# Side-chain changes in a nanobody directed against SdhE

SdhE is a small bacterial FAD assembly factor that promotes attachment of the flavin cofactor to succinate dehydrogenase. The site examined here lay mainly on helices and loops in its C-terminal half.

Target sequence: MSELPQIPQPIPPADEPRETQIKRLYMRSIRRGIKEMDVILMDYADSKLREMTDGELVTYDALLAENDHDLYQWITGQVETPPTFLDMISEISAHMLKDGGVLTGN

Starting nanobody (VHH) sequence: QVQLQESGGGLVQPGGSLRLSCAASGFTSNVLIESWVRQAPGEGREWVSFIRVNVGTTYYADSVKGRFTIARDNVKNTLYLLMDSLKSDDTAVYYCAKLEEIREYTVEFYWGQGTQVTVSS

Modelled complex:
Amino acid sequence: MSELPQIPQPIPPADEPRETQIKRLYMRSIRRGIKEMDVILMDYADSKLREMTDGELVTYDALLAENDHDLYQWITGQVETPPTFLDMISEISAHMLKDGGVLTGN
Amino acid sequence: QVQLQESGGGLVQPGGSLRLSCAASGFTSNVLIESWVRQAPGEGREWVSFIRVNVGTTYYADSVKGRFTIARDNVKNTLYLLMDSLKSDDTAVYYCAKLEEIREYTVEFYWGQGTQVTVSS
């Protein structure tokens, strides 16, 4: 896996309105470093982002700061998911699995 | 050629039980995730459960937790879904779906034909 440090994300204001947070996280979901992650996260965010609790939004924010190669390997089951992200990665995997062709581009 | 064949569906009363099976053949490399997905008439698809093959951990949709169990038989190369305490909301076509890693960063997704589960009094 990559040994490179993560690029820090800008810290949002502490009182960021929920709608602004959702829009910011949506843009981070669909603009990734590898095409497969764009596709997976756009599909997930289109469906689930607006339904997340405040706690889930915090977790999702942290998840989006992770390296794309790590995210891909966790989501596809190639590498064990860190406990902090296990539930959310499992939900992303579940969403990917129900859509059938998202990963293959078919 | 990959083939997935579901079986074990049928008509059952509320509170009843069924066991679904998915026989698989034709995979040539690592199957990473095995899963069940369902689709009720006129609805979108809903994931039900999956298992991460390498580590053996299982995951369930909230709507089925405590009632359904996913399991594998490695000898028979068969995936199961054991369904207990069935409700009318569980009525759907159930599909077996599997994710194969065919090369680094490349996966292939396979679906079966589906098996109908109908829960009605």

All structures and all effects on binding were computed rather than measured. Residues are numbered sequentially along each chain, without an antibody scheme.

In the starting model, Leu32 and Ile33 of the binder's first complementarity-determining region (CDR1) met target Thr76. In CDR2, Phe50 lay along the target helix bearing Ser90, Ser93, Ala94 and Leu97, and Arg52 hydrogen-bonded to the backbone of target Trp74. CDR3 reached target residues including His69, Tyr72 and Leu103. This design was the first running best.

## 1. Glu101Asn and Tyr105His

Variant Glu101Asn/Tyr105His was predicted to be affinity-lowering and was set aside. In CDR3, Glu101 had rested against target Gln78, while Tyr105 had packed against and hydrogen-bonded to target His69 and Tyr72. The smaller replacements may have fallen short of these partners, but the variant could not be placed reliably on the target.

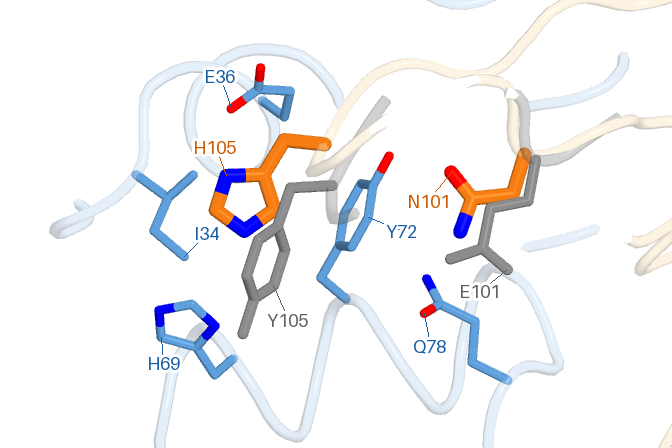
Tyr105His and Glu101Asn, with old side chains in gray, new ones in orange, and target residues including His69, Tyr72 and Gln78 in blue. The close-ups each come from a single predicted structure, whose polar contacts are dashed; the text goes by what most predictions agree on, which may be fewer bonds.

## 2. Val31Ile and Thr106Ser

The Val31Ile/Thr106Ser variant seemed, in the model, to bind about as strongly as the running best, which was retained. Position 31 in CDR1 made no persistent contact with either side chain, and position 106 in CDR3 only grazed target Tyr72. These conservative, peripheral changes appeared tolerated, although binder Leu32 lost contact with target Thr76.

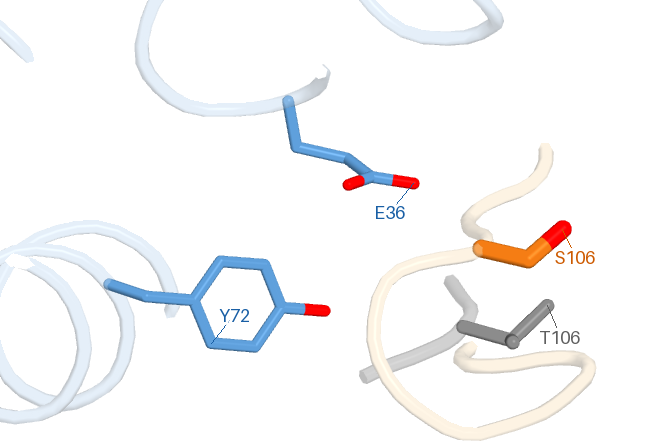
Thr106Ser with target Glu36 and Tyr72.

## 3. Ile33His and Glu101Asn

Ile33His with Glu101Asn gave a far worse predicted binder. Ile33 in CDR1 had touched target Thr76 and Leu97, and Glu101 had met target Gln78. A polar imidazole may suit the largely nonpolar Thr76–Leu97 patch poorly, but no dependable pose emerged to test that reading.

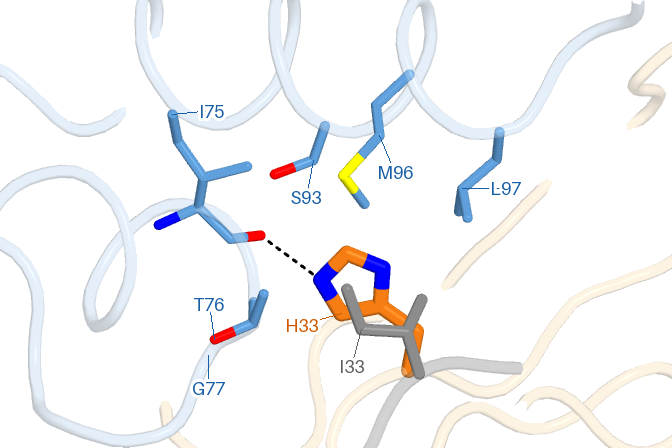
Ile33His with target residues including Thr76, Met96 and Leu97.

## 4. Arg52Lys and Tyr105Phe

Assessed against the target, variant Arg52Lys/Tyr105Phe showed a large gain in computed affinity and became the running best. Lys52 in CDR2 kept the hydrogen bond to the target Trp74 backbone, added another to Ser93 and touched Gly77. Phe105 in CDR3 gave up the tyrosine's hydrogen bonds but packed against target Ile34 as well as His69 and Tyr72. Binder Asn54 and Val55 also reached target Gln78 and Glu80, respectively. The compact amine and the less polar ring may each have fitted better, though their contributions were not separated.

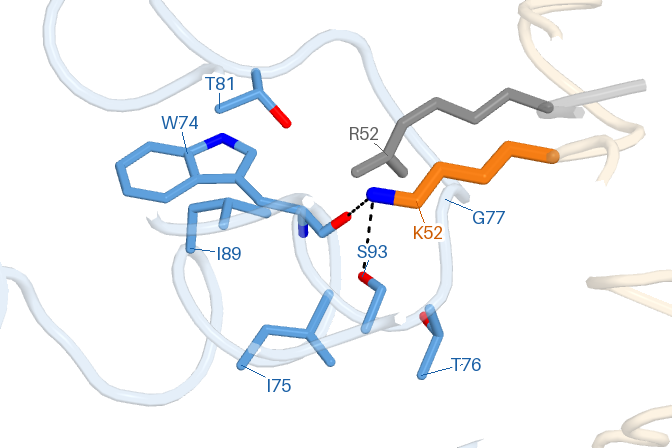
Arg52Lys with target residues including Trp74, Gly77 and Ser93.

## 5. Ser35Asp and Tyr59Asp

Variant Ser35Asp/Tyr59Asp was predicted to be strongly affinity-lowering. Ser35 in CDR1 had brushed target Leu97, and Tyr59 in CDR2 had rested on target Ser90. Neither aspartate held a contact, the binder shifted, and its Glu101 lost a hydrogen bond to target Tyr72. Bringing two carboxylates near an uncharged helix face probably carried a desolvation cost.

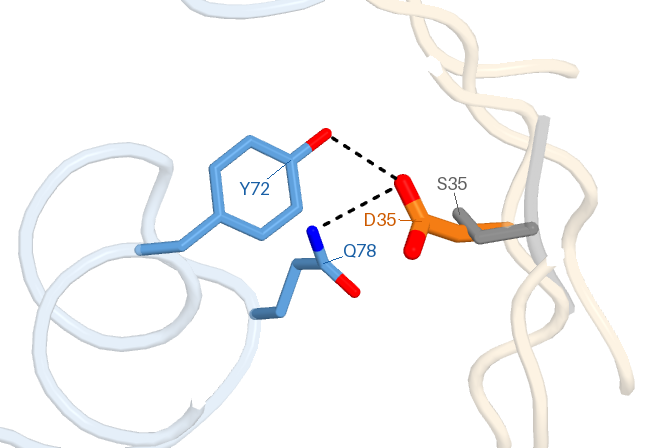
Ser35Asp with target Tyr72 and Gln78, the old binder superimposed on the new pose.

## 6. Asn54Ile, Glu104Pro and Val107Leu

The Asn54Ile/Glu104Pro/Val107Leu variant appeared in the model to bind more strongly than the running best, and all three changes were carried forward. Ile54 in CDR2 kept its contact with target Gln78, and position 104 in CDR3 remained off the interface. Val107 had touched target Tyr72 and Leu103, whereas Leu107 met Glu36, Tyr72 and Thr76 and hydrogen-bonded to Glu36 through its backbone. Leucine's longer reach offered a plausible explanation, although it was not tested alone.

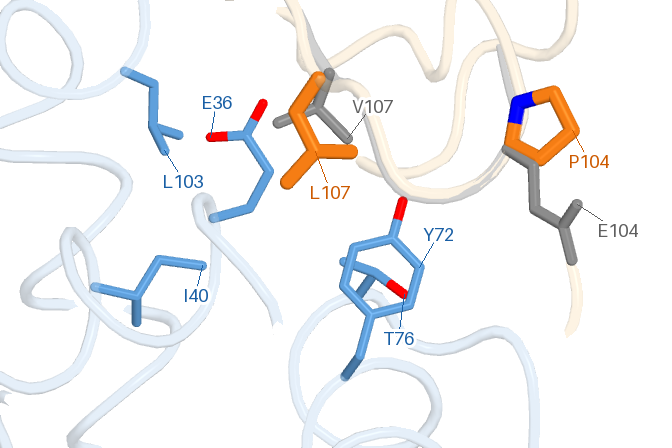
Val107Leu and Glu104Pro with target residues including Glu36, Tyr72 and Thr76.

## 7. Ser35Arg and Glu101Asp

Ser35Arg with Glu101Asp made a far worse binder in the prediction. Where serine had only skimmed target Leu97, Arg35 in CDR1 packed against it and hydrogen-bonded to its backbone. Asp101 in CDR3 kept the hydrogen bond to target Tyr72 but lost the accompanying packing. These contacts did not explain so large a loss; confining a bulky charged group may have contributed.

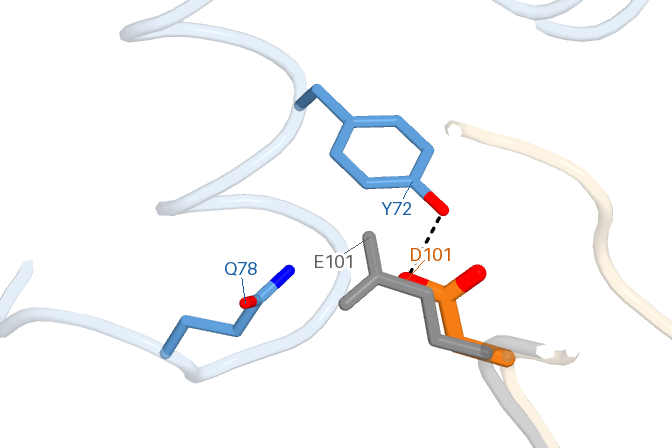
Glu101Asp with target Tyr72 and Gln78.

## 8. Leu32Asn and Phe50Tyr

Variant Leu32Asn/Phe50Tyr, modelled against the target, showed a loss in affinity. In CDR1, Asn32 exchanged packing against target Thr76 and Gln78 for a hydrogen bond to the Thr76 backbone. Tyr50 in CDR2 retained the ring's contacts and added a hydrogen bond to target Ser90, while binder Leu107 lost its bond to target Glu36. New polar contacts, which compete with water, apparently failed to repay these losses.

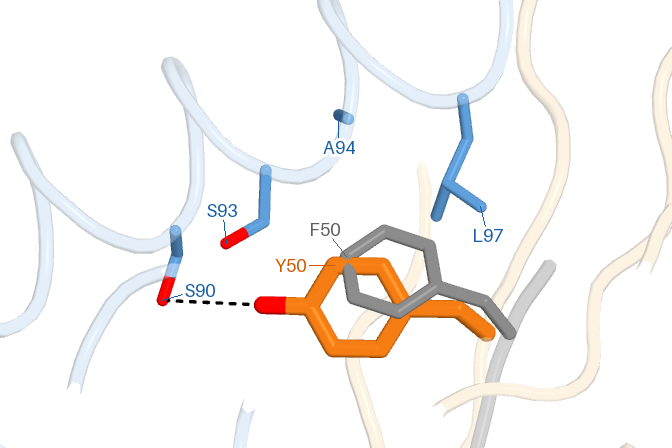
Phe50Tyr with target Ser90, Ser93, Ala94 and Leu97.

## 9. Phe50Ser, Ile54Val and Leu99Tyr

Variant Phe50Ser/Ile54Val/Leu99Tyr was computed to be affinity-lowering. Phe50 had covered target Ser93, Ala94 and Leu97, but Ser50 reached only Leu97. Val54 still met target Gln78, and position 99 in CDR3 moved from target Met96 to Val102. The pose shifted, and binder Glu101 parted from target Tyr72. Removing a ring from CDR2 while adding one to CDR3 may have unseated the binder.

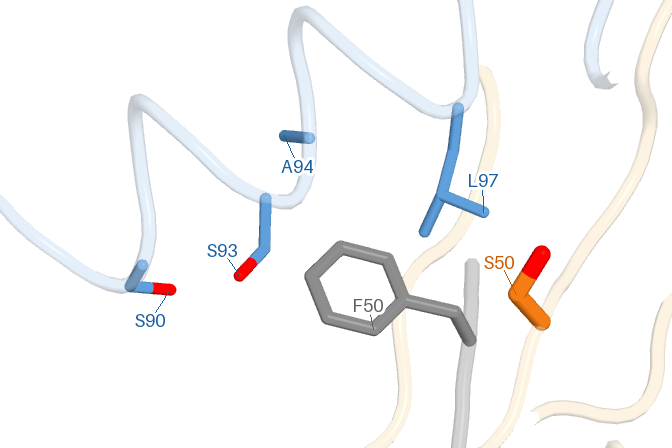
Phe50Ser with target Ser90, Ser93, Ala94 and Leu97.

## 10. Glu101Val and Phe105Lys

The Glu101Val/Phe105Lys variant was expected to bind less strongly than the running best. Glu101 had hydrogen-bonded to target Tyr72, and Phe105 had lain against target Ile34, His69 and Tyr72. Neither replacement maintained a contact. Valine has no side-chain hydrogen-bonding group and lysine no flat nonpolar face, which probably loosened this part of CDR3.

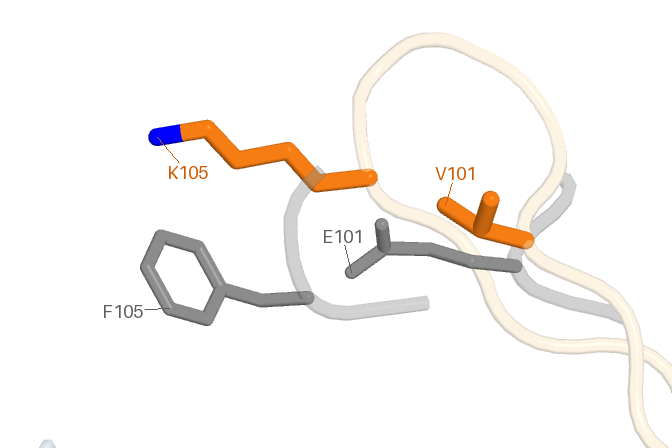
Phe105Lys and Glu101Val, the old binder superimposed on the new pose, with no target residue near enough to draw.

## 11. Glu34Met and Phe109Leu

Glu34Met with Phe109Leu gave a better predicted binder, which became the running best. Position 34 in CDR1 had no lasting target contact before or after, and Leu109 in CDR3 met target Leu97 and Gly100 as phenylalanine had. The gains lay nearby: binder Ile102 reached target Gly105, while Leu107 touched target Leu103 and formed a main-chain hydrogen bond with Gly105. Either change may have helped CDR3 settle against the target's C-terminal loop.

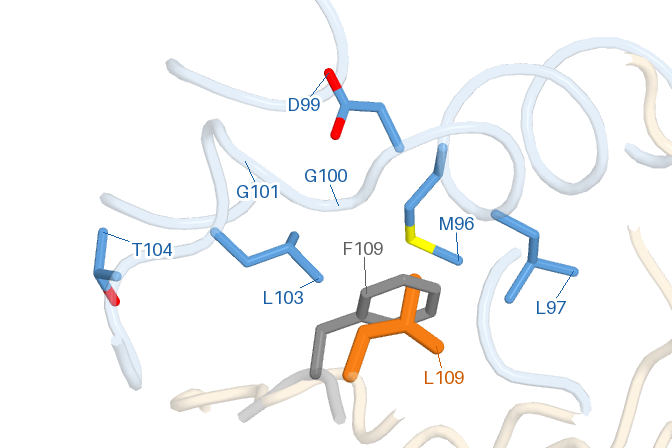
Phe109Leu with target residues including Leu97, Gly100 and Leu103.

## 12. Leu32Thr, Tyr59Lys and Glu101Met

Evaluated against the target, variant Leu32Thr/Tyr59Lys/Glu101Met lost predicted affinity. Thr32 in CDR1 kept target Thr76 but lost Gln78, and Lys59 in CDR2 still touched target Ser90. Met101 packed against target Tyr72 and Gln78 without the glutamate's hydrogen bond. Binder Ile102 and Leu107 also lost their links to target Gly105, so a less well anchored CDR3 may have contributed.

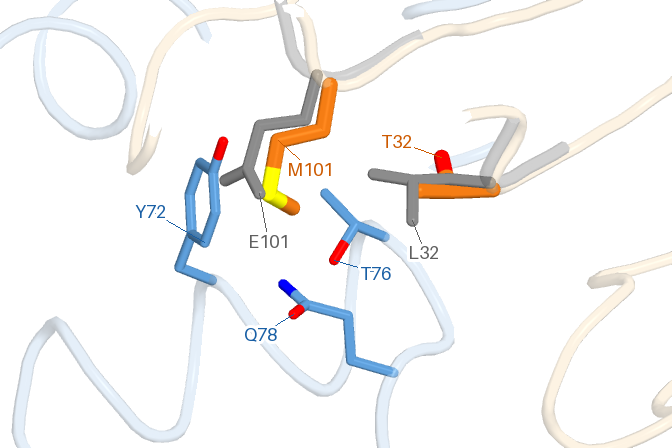
Glu101Met and Leu32Thr with target Tyr72, Thr76 and Gln78.

## 13. Ile102Leu and Leu109Phe

Variant Ile102Leu/Leu109Phe was classed by the prediction as affinity-lowering. Within CDR3, Leu102 lost the contact with target Gly105, the restored Phe109 kept target Leu97 and Gly100, and Leu107 no longer packed against target Glu36. Together with design 11, this suggested a preference for leucine over phenylalanine at position 109, though neither design isolated it.

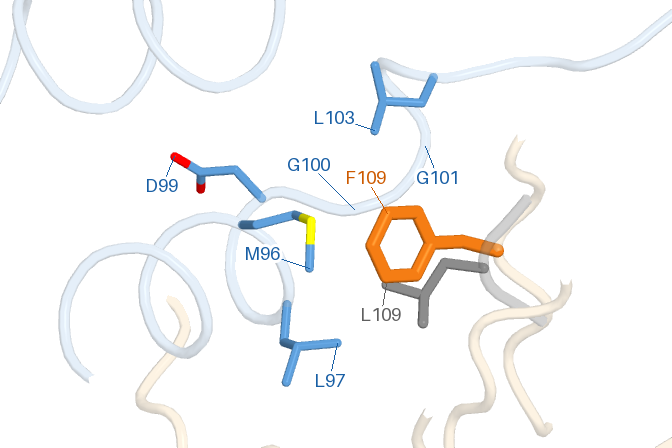
Leu109Phe with target residues including Leu97, Gly100 and Leu103.

## 14. Lys52Arg, Phe105Tyr and Leu109Val

The Lys52Arg/Phe105Tyr/Leu109Val variant seemed, as modelled, to bind less strongly than the running best. Arg52 in CDR2 hydrogen-bonded to target Ser90 in place of Trp74 and Ser93. In CDR3, Tyr105 regained its bond to target His69, while the shorter Val109 kept target Gly100 but lost Leu97. The result agreed with design 4, although the valine could also have accounted for it.

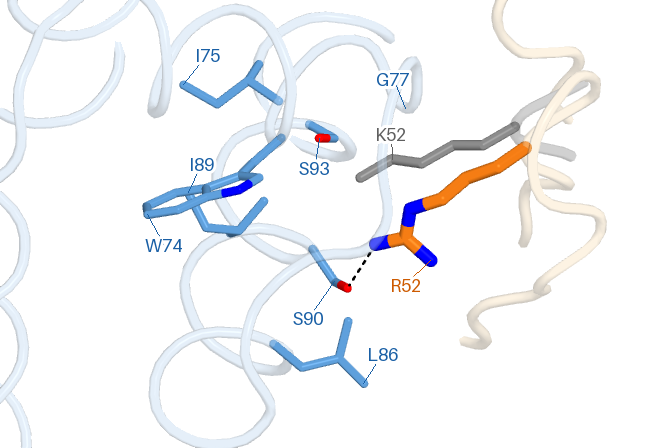
Lys52Arg with target residues including Trp74, Ser90 and Ser93.

## 15. Phe50Leu and Val55Lys

Phe50Leu with Val55Lys produced a worse predicted binder. Leu50 retained target Ser93 and Ala94 but missed Leu97. Val55 had lain against target Gly77, Val79 and Glu80, whereas Lys55 touched only Glu80. CDR2 thus covered less of both helix and loop, and any attraction between lysine and glutamate was apparently too weak to compensate.

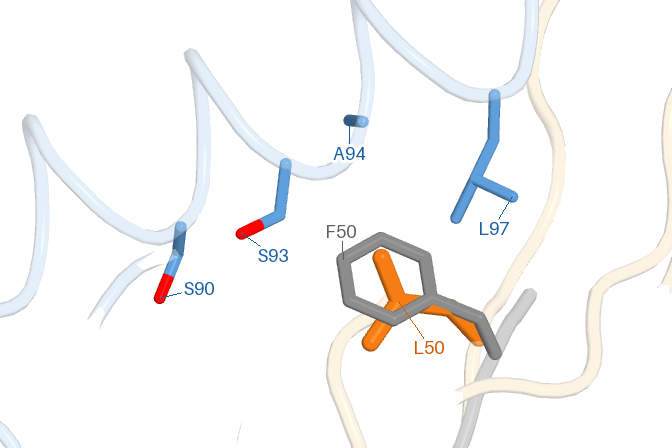
Phe50Leu with target Ser90, Ser93, Ala94 and Leu97.

## 16. Leu99Val and Leu107Tyr

Variant Leu99Val/Leu107Tyr, set against the target, showed a loss in computed affinity. In CDR3, Leu99 had packed against target Met96, but Val99 only grazed Met96 and Leu97. Tyr107 met target Glu36, Ile40 and Met96, giving up Tyr72, Thr76, Leu103 and the backbone hydrogen bonds to Glu36 and Gly105. The ring may have been too large for the leucine's place.

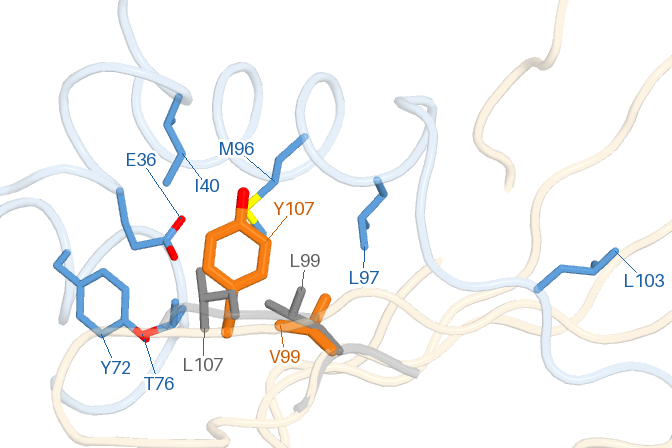
Leu107Tyr and Leu99Val with target residues including Glu36, Ile40 and Met96.

## 17. Val55Ser and Leu107His

Variant Val55Ser/Leu107His was predicted to be sharply affinity-lowering. Ser55 in CDR2 traded its packing on the target loop for a hydrogen bond to Glu80. His107 in CDR3 packed against and hydrogen-bonded to target Tyr72 but lost the leucine's other partners. The binder moved, breaking the bonds from Lys52 to target Ser93 and from Glu101 to target Tyr72. Polar groups seemed poor substitutes for this pair of aliphatic side chains.

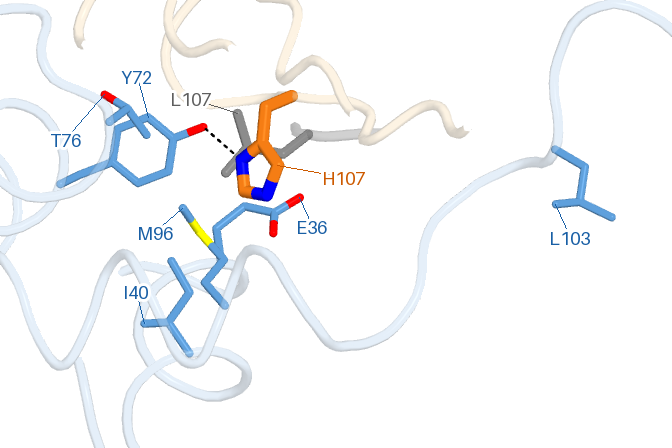
Leu107His with target residues including Glu36, Tyr72 and Thr76.

## The final design and the preferences of the site

Design 11 was the best overall and was predicted to bind far better than the starting nanobody. It carried Glu34Met, Arg52Lys, Asn54Ile, Glu104Pro, Tyr105Phe, Val107Leu and Phe109Leu, and its interface was modelled with confidence.

Final sequence: QVQLQESGGGLVQPGGSLRLSCAASGFTSNVLIMSWVRQAPGEGREWVSFIKVIVGTTYYADSVKGRFTIARDNVKNTLYLLMDSLKSDDTAVYYCAKLEEIRPFTLELYWGQGTQVTVSS

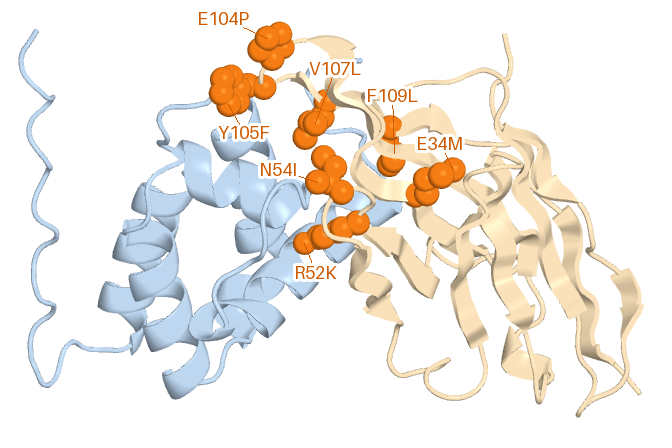
The final complex, with the target in pale blue, the binder in pale orange and side chains that differ from the start as orange spheres.

Because changes came in groups, preferences at single positions remained inferences. In CDR3, the predictions favored phenylalanine at 105 against target Ile34, His69 and Tyr72, and glutamate at 101, able both to pack against Tyr72 and to hydrogen-bond with it. They also favored leucine at 107 among target Glu36, Tyr72, Thr76 and Leu103, supported by aliphatic Leu99, Ile102 and Leu109 along the target's C-terminal segment.

In CDR1 and CDR2, the favored arrangement placed Leu32 and Ile33 around target Thr76, aromatic Phe50 and Tyr59 along the target's Ser90–Leu97 helix, and branched Ile54 and Val55 on its Gly77–Glu80 loop. Lys52 bridged the target Trp74 backbone and Ser93.

The predictions disfavored designs with a charge at binder position 35, smaller side chains at 50, rings at 107, or polar replacements at 32, 33 and 55. Overall, they favored close nonpolar packing with a few well-placed hydrogen bonds over new hydrogen bonds gained at the expense of that packing.